Biochemist: The target is ubiquitin-related modifier 1 from Vairimorpha: MIVKFSGSSDTTLNNKSYTMHNLKSVRDVFIQIHKDITVEFTNADGSIKDGVLCLLDDSDWELTNCYESDIKNVHTITLINTIHGG

The starting nanobody, numbered sequentially like the target, is: QVQLVESGGGLVQPGGSLRLSCAASGFPFHKRLFSWVRQAPGEGFEWVSSINPDGTTRDGDSAKGRFTTSRDDAKNTLYLQMSNLQPEDTGVYYCATEYRSDGHHSKTSWGQGTQVTVSS

Co-folded model of the target and the binder:
């Protein structure tokens, strides 16, 4: 599984791909992001920060019920920060 | 019901300009943050810009110096003025906003997108 970011104040995150293995839920992915990559998009408990859009492949995660989404066949998760000031 | 409709896309030559519009209805437009997001063919989504209720903007690296985001609260319309367009700007451009549904959870509303093609 690949994770991508856009709209980050840290320009080294934008347009880069981060590989993650053996994660079974969206919440676990968000915990791992906070722990290993950046604190900008998710919280330590695996919740998403306000104003961050989440796409599972090319679809809004809300279509598959957010944290309850089945990510077994998801290849890419994209987080977009829309409210962080420049 | 919340509705966003993008328009103004088209075919332009490199160096050209386009103005995109996003017509909004079904919510208090003047209180909302809006964003432009784009997707190039075969690529992931990229944040382009955001505009706050007070009119201040935040631009992504690809937009700085070339694109201007604005809003007209009287017309419930968001704009993206693009200049000096290049082939790399080709893609589908979406407007988006986040709102709280029933006071408990944020929801994102997206338009259908408008195609921008930069090619000679």
């Amino acid at each position: 599984m690949i994770v991508k970011f856009s709209g980050s104040s840290d320009t080294t995150l934008n347009n880069k791909s981060y590989t993650m293995h053996n994660l079974k839920s969206v919440r676990d992915v968000f915990i791992q992001i906070h722990k290993d990559i950046t604190v900008e998009f998710t919280n330590a408990d695996g919740s998403i920060k306000d104003g961050v859009l989440c796409l599972l492949d090319d679809s809004d995660w809300e279509l598959t019920n957010c944290y309850e989404s089945d990510i077994k066949n998801v290849h890419t998760i994209t987080l977009i920060n829309t409210i962080h000031g420049g | 019901q919340v509705q966003l409709v993008e328009s103004g896309g088209g075919l332009v030559q490199p160096g050209g300009s386009l103005r995109l519009s996003c017509a909004a209805s079904g919510f208090p437009f003047h209180k909302r943050l809006f964003s432009w997001v784009r997707q190039a063919p075969g690529e992931g989504f990229e944040w382009v810009s955001s505009i706050n209720p007070d009119g201040t903007t935040r631009d992504g690296d690809s937009a700085k110096g070339r694109f201007t985001t604005s809003r007209d609260d009287a017309k419930n319309t968001l704009y993206l003025q693009m200049s000096n367009l290049q082939p790399e700007d080709t893609g589908v451009y979406y407007c988006a906003t986040e709102y709280r549904s029933d006071g408990h959870h944020s929801k994102t509303s997206w338009g259908q997108g408008t195609q921008v093609t930069v090619s000679s």

Structural biologist: All structures and binding effects here are computed, not measured.

Biochemist: The first trial is R32S+D54G+E98Y. Of these binder residues, only E98 in CDR3 has a steady contact, a hydrogen bond to the target's G51 backbone. Does this improve binding?

Structural biologist: No, predicted binding is worse. The variant cannot be placed reliably, and no single change can be blamed. The starting design remains our template, the best so far.

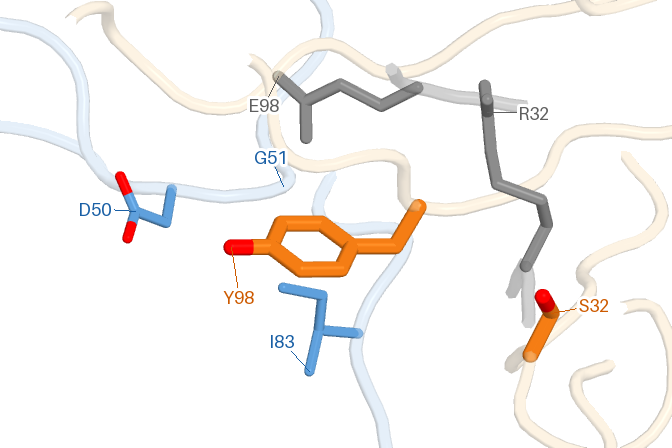
E98Y and R32S near target D50, G51 and I83, with old side chains gray, new ones orange and target residues blue. The close-ups each come from a single predicted structure, whose polar contacts are dashed; some don't hold up in repeat predictions, and the text doesn't count them.

Biochemist: L33 in CDR1 rests against target T82 and I83. After L33D, how well does the nanobody bind?

Structural biologist: Probably less well. Its position becomes uncertain, perhaps because a charge suits that partly hydrophobic patch poorly.

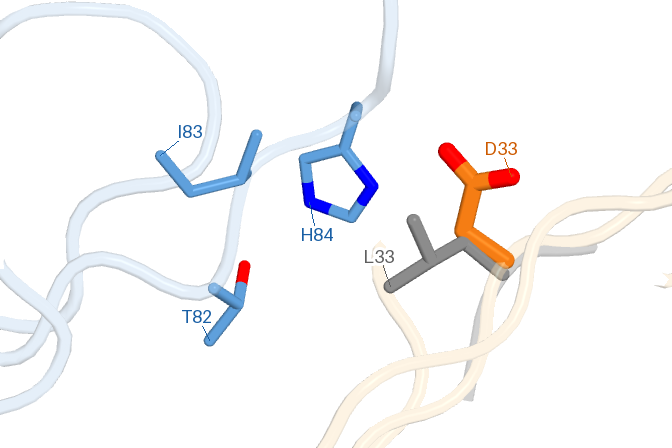
L33D beside target T82, I83 and H84.

Biochemist: Nearby S35 also touches target T82. Does S35N damage the interface?

Structural biologist: Yes, predicted binding suffers. No dependable pose emerges; asparagine may be too large here.

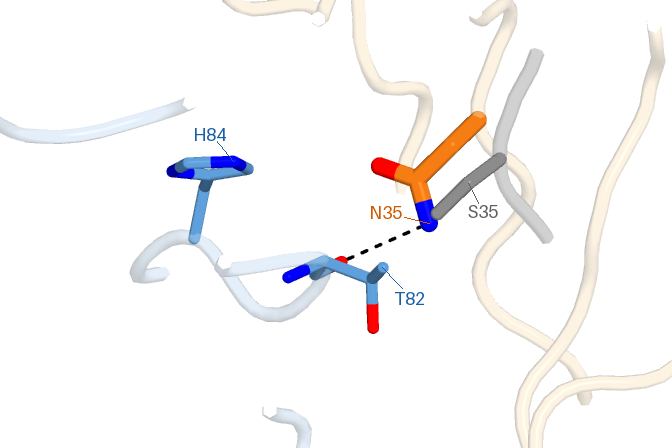
S35N with target T82 and H84.

Biochemist: S50 in CDR2 hydrogen-bonds to the target's T82 backbone. How does S50K fare?

Structural biologist: Worse, by prediction, with no clear binding arrangement. A long, charged lysine probably cannot reproduce serine's close bond.

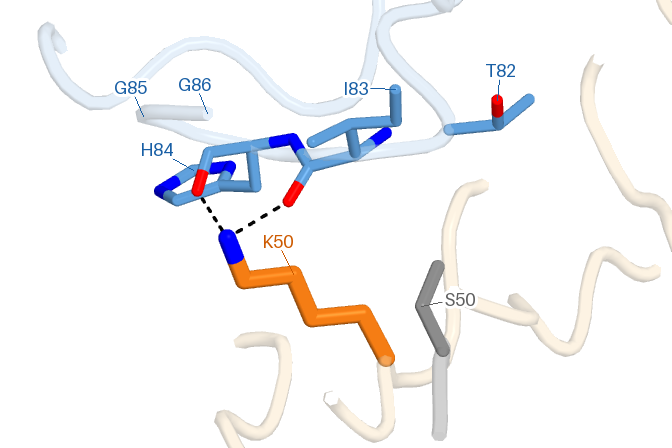
S50K alongside target T82 through G86.

Biochemist: S106 in CDR3 only grazes target E62. What is the expected effect of S106K?

Structural biologist: It is expected to enhance binding and joins the template. Lysine forms a salt bridge with target D50, the likely source of the gain. Binder E98 also settles against target G51, while binder R58 loses its bond to the target's G7 backbone.

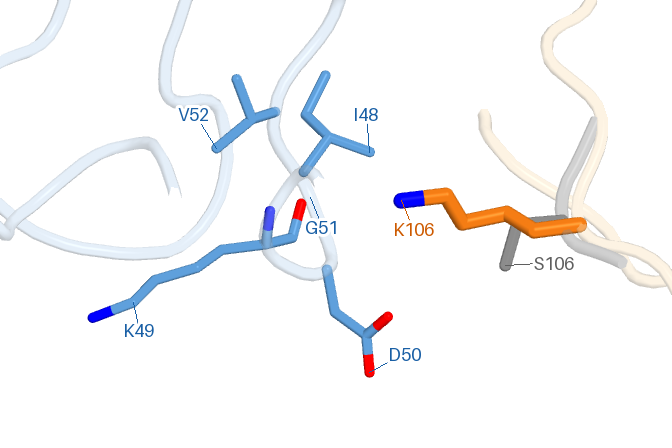
S106K near target I48 through V52, including D50.

Biochemist: Back at S35, which lies against target T82, does S35Q improve binding?

Structural biologist: No, predicted binding is far worse, and the pose is unreliable. Both amides fare badly, suggesting there is room only for a small residue.

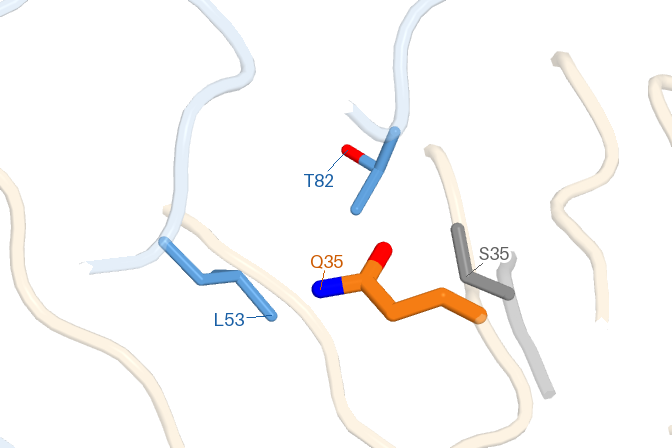
S35Q with target L53 and T82.

Biochemist: In CDR3, H104 has no lasting contact and K107 brushes target E62. After H104D+K107D, how well does it bind?

Structural biologist: Probably less well. Neither aspartate finds a steady partner. Added negative charge may be unwelcome near the target's acidic D50 and E62.

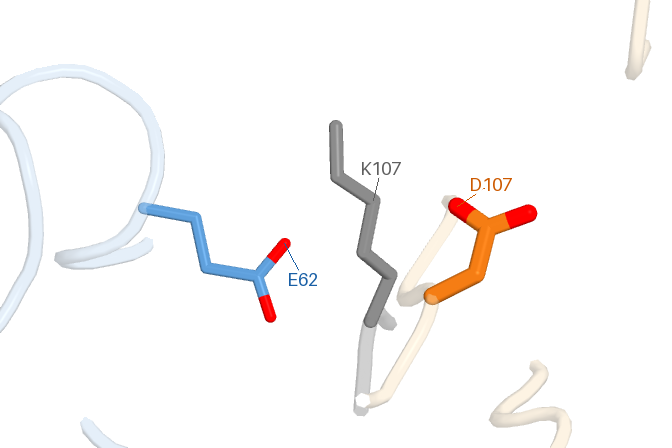
K107D near target E62.

Biochemist: Next is E98T+K106Q+T108R. E98 touches target G51 and bonds to its backbone, K106 pairs with target D50, and T108 meets target L53 and bonds to E62 through backbone. Does this damage the interface?

Structural biologist: Yes, predicted binding suffers greatly, leaving no trustworthy pose. Glutamine cannot keep the salt bridge, but the changes' separate effects are unknown.

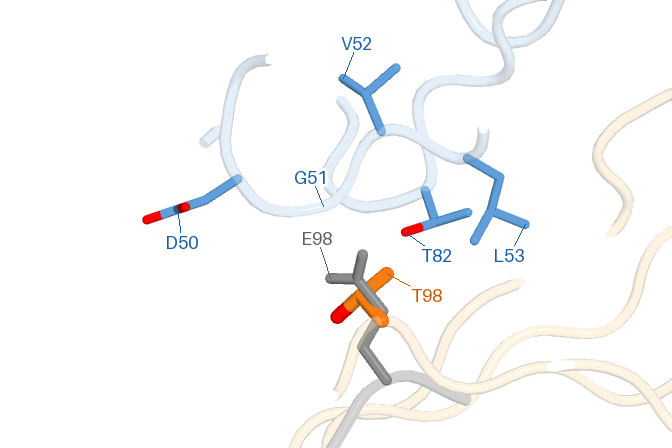
E98T with target D50 through L53, and T82.

Biochemist: A96, at the base of CDR3, hardly reaches target L53. How does A96L fare against the template?

Structural biologist: It is predicted to fare better, so it is carried forward. Leucine nestles against L53, plausibly filling a hydrophobic gap. Binder R58 also gains bonds to the target's G7 and N81 backbone, while binder E98 eases away from G51.

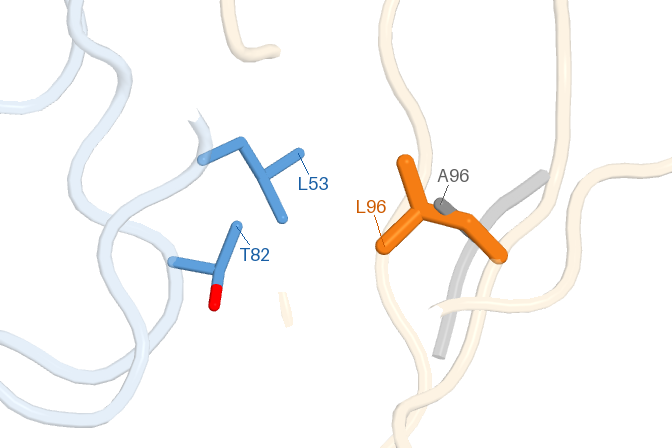
A96L beside target L53 and T82.

Biochemist: R58 in CDR2 now bonds to the backbone of target G7, N81 and H84 and leans on H84. E98 skims target G51, and H105 has no steady partner. What should we expect from R58W+E98L+H105Y?

Structural biologist: Stronger predicted binding, and all three enter the template. W58 lies against target H84 and G85, L98 against G51 and L53, and Y105 against D50 and I83. Framework W47 also reaches target H84. Broader aromatic and hydrophobic packing probably helps, though the credit cannot be divided.

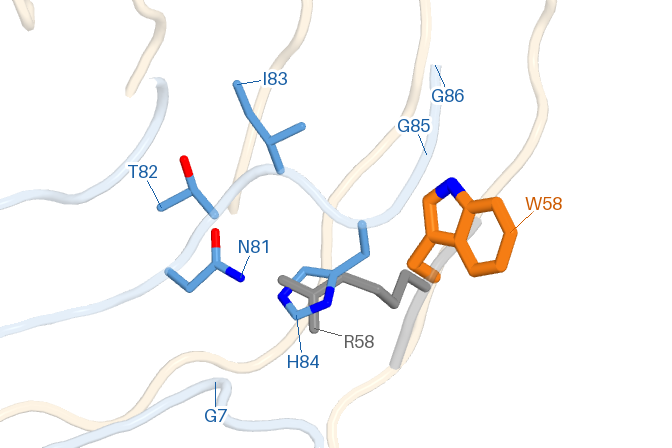
R58W with target G7 and N81 through G86.

Biochemist: T108 touches target L53 and hydrogen-bonds with target E62. Does T108R alone improve binding?

Structural biologist: No, predicted binding is worse. Arginine keeps the L53 contact, lies along E62 and forms salt bridges with target D60 and E62, so the contacts don't readily explain the loss. Giving up threonine's hydrogen bonds may contribute.

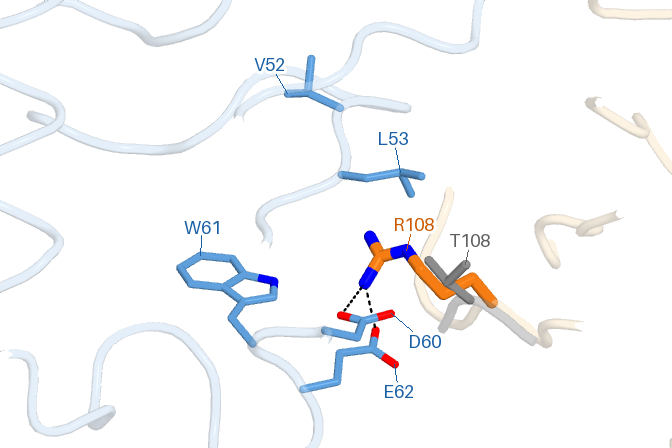
T108R near target L53, D60 and E62.

Biochemist: N52 in CDR2 just brushes target G85 and G86, and T108 still meets L53 and E62. After N52D+T108H, how well does it bind?

Structural biologist: Probably better, and this becomes the template. D52 has no steady contact, while H108 fits against target G51, L53 and T82 and hydrogen-bonds to T82. Binder S35 and W47 lose their packing against T82, and L96 against L53. The ring may fill that space better, although N52D could contribute too.

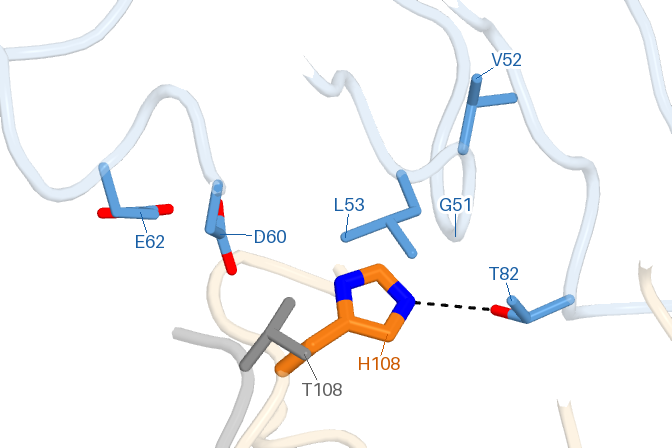
T108H among target G51, L53, E62 and T82.

Biochemist: G103 in CDR3 lightly touches target D50. Does G103N damage the interface?

Structural biologist: No, predicted binding holds about level. Asparagine finds no lasting partner, so it probably adds little. The template keeps glycine.

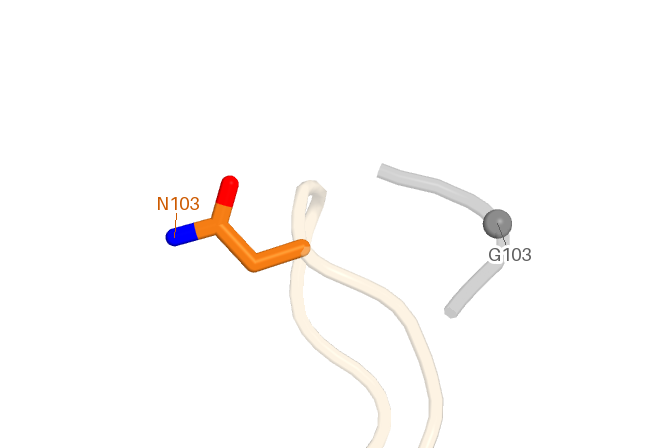
G103N, with the old binder laid onto the new pose and no target residue close enough to draw.

Biochemist: K31 in CDR1 has no steady target contact. How does K31E fare?

Structural biologist: About equally, by prediction. Glutamate makes no steady contact either, which likely explains why reversing the charge matters so little. The template keeps lysine.

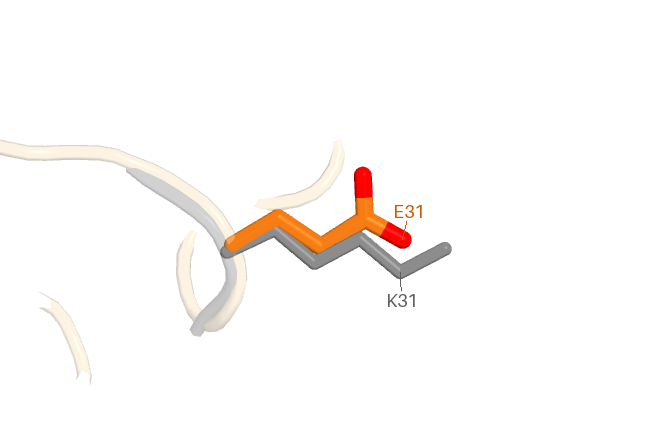
K31E, with no target residue near enough to show.

Biochemist: W58 covers target H84 and G85 and bonds to the H84 backbone, L98 now touches target I83, and H108 sits against target G51, L53 and T82. What is the expected effect of W58R+L98S+H108T?

Structural biologist: It is expected to diminish binding. R58 touches target I83 and bonds to its backbone, S98 has no steady partner, and T108 returns to L53 and E62. Binder S35, W47 and L96 regain their earlier packing, but that apparently cannot offset losing the rings and leucine together.

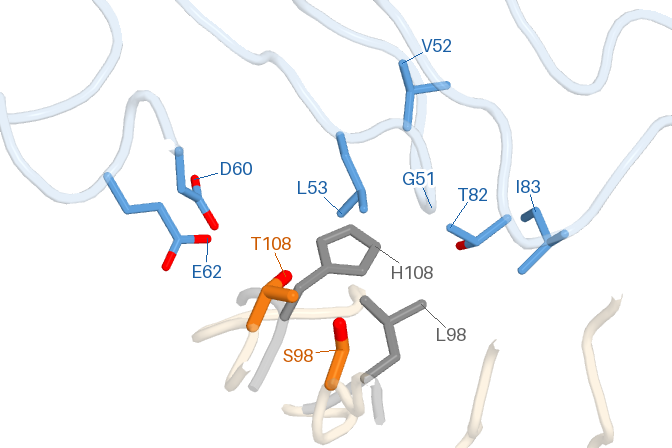
H108T and L98S with target G51, L53, E62, T82 and I83.

Biochemist: With H108 wedged against target G51, L53 and T82 and bonded to T82, does H108S alone improve binding?

Structural biologist: No, predicted binding is far worse. Serine hydrogen-bonds to target D60 but loses histidine's contacts, and the same recovery by S35, W47 and L96 doesn't compensate. This isolates position 108 and suggests that the ring's fit matters greatly.

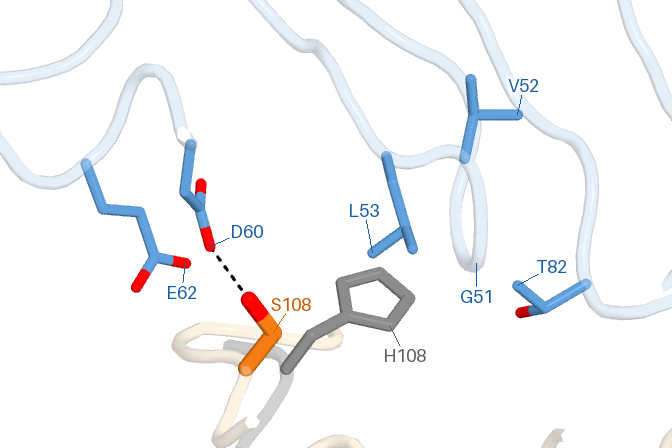
H108S near target G51, L53, D60 and T82.

Biochemist: Which design is best overall?

Structural biologist: The one carrying N52D+R58W+A96L+E98L+H105Y+S106K+T108H. Its modelled interface is confident, and it is predicted to bind far better than the start: QVQLVESGGGLVQPGGSLRLSCAASGFPFHKRLFSWVRQAPGEGFEWVSSIDPDGTTWDGDSAKGRFTTSRDDAKNTLYLQMSNLQPEDTGVYYCLTLYRSDGHYKKHSWGQGTQVTVSS

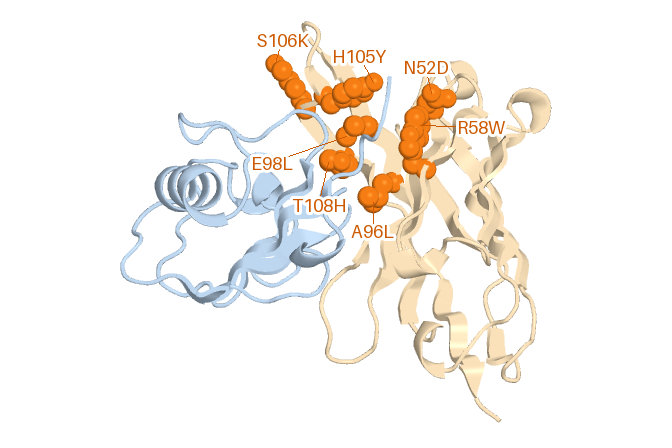
The final complex, with the target pale blue, the binder pale orange and side chains differing from the start as orange spheres.

Biochemist: What does this target want from a binder?

Structural biologist: The predictions favor close packing around target L53 and the stretch from T82 to G85. On the binder, that means histidine at 108 and, supported as a group, tryptophan at 58, leucine at 98 and tyrosine at 105. Small serines at 35 and 50 bond to the target's T82 backbone.

The framework contributes too, though no trial varies these residues. F45 and W110 cover target L55, W47 lies across S6, G7, I80 and H84, and Q39 and W110 bond to target D58 and D60, respectively. Binder K106 and L96 each help the prediction when introduced, although their new contacts do not persist in the final model.

The predictions disfavor larger side chains at binder 35 and 50, aspartate at 33 or at 104 and 107 together, and serine or arginine at 108, even though arginine makes salt bridges there.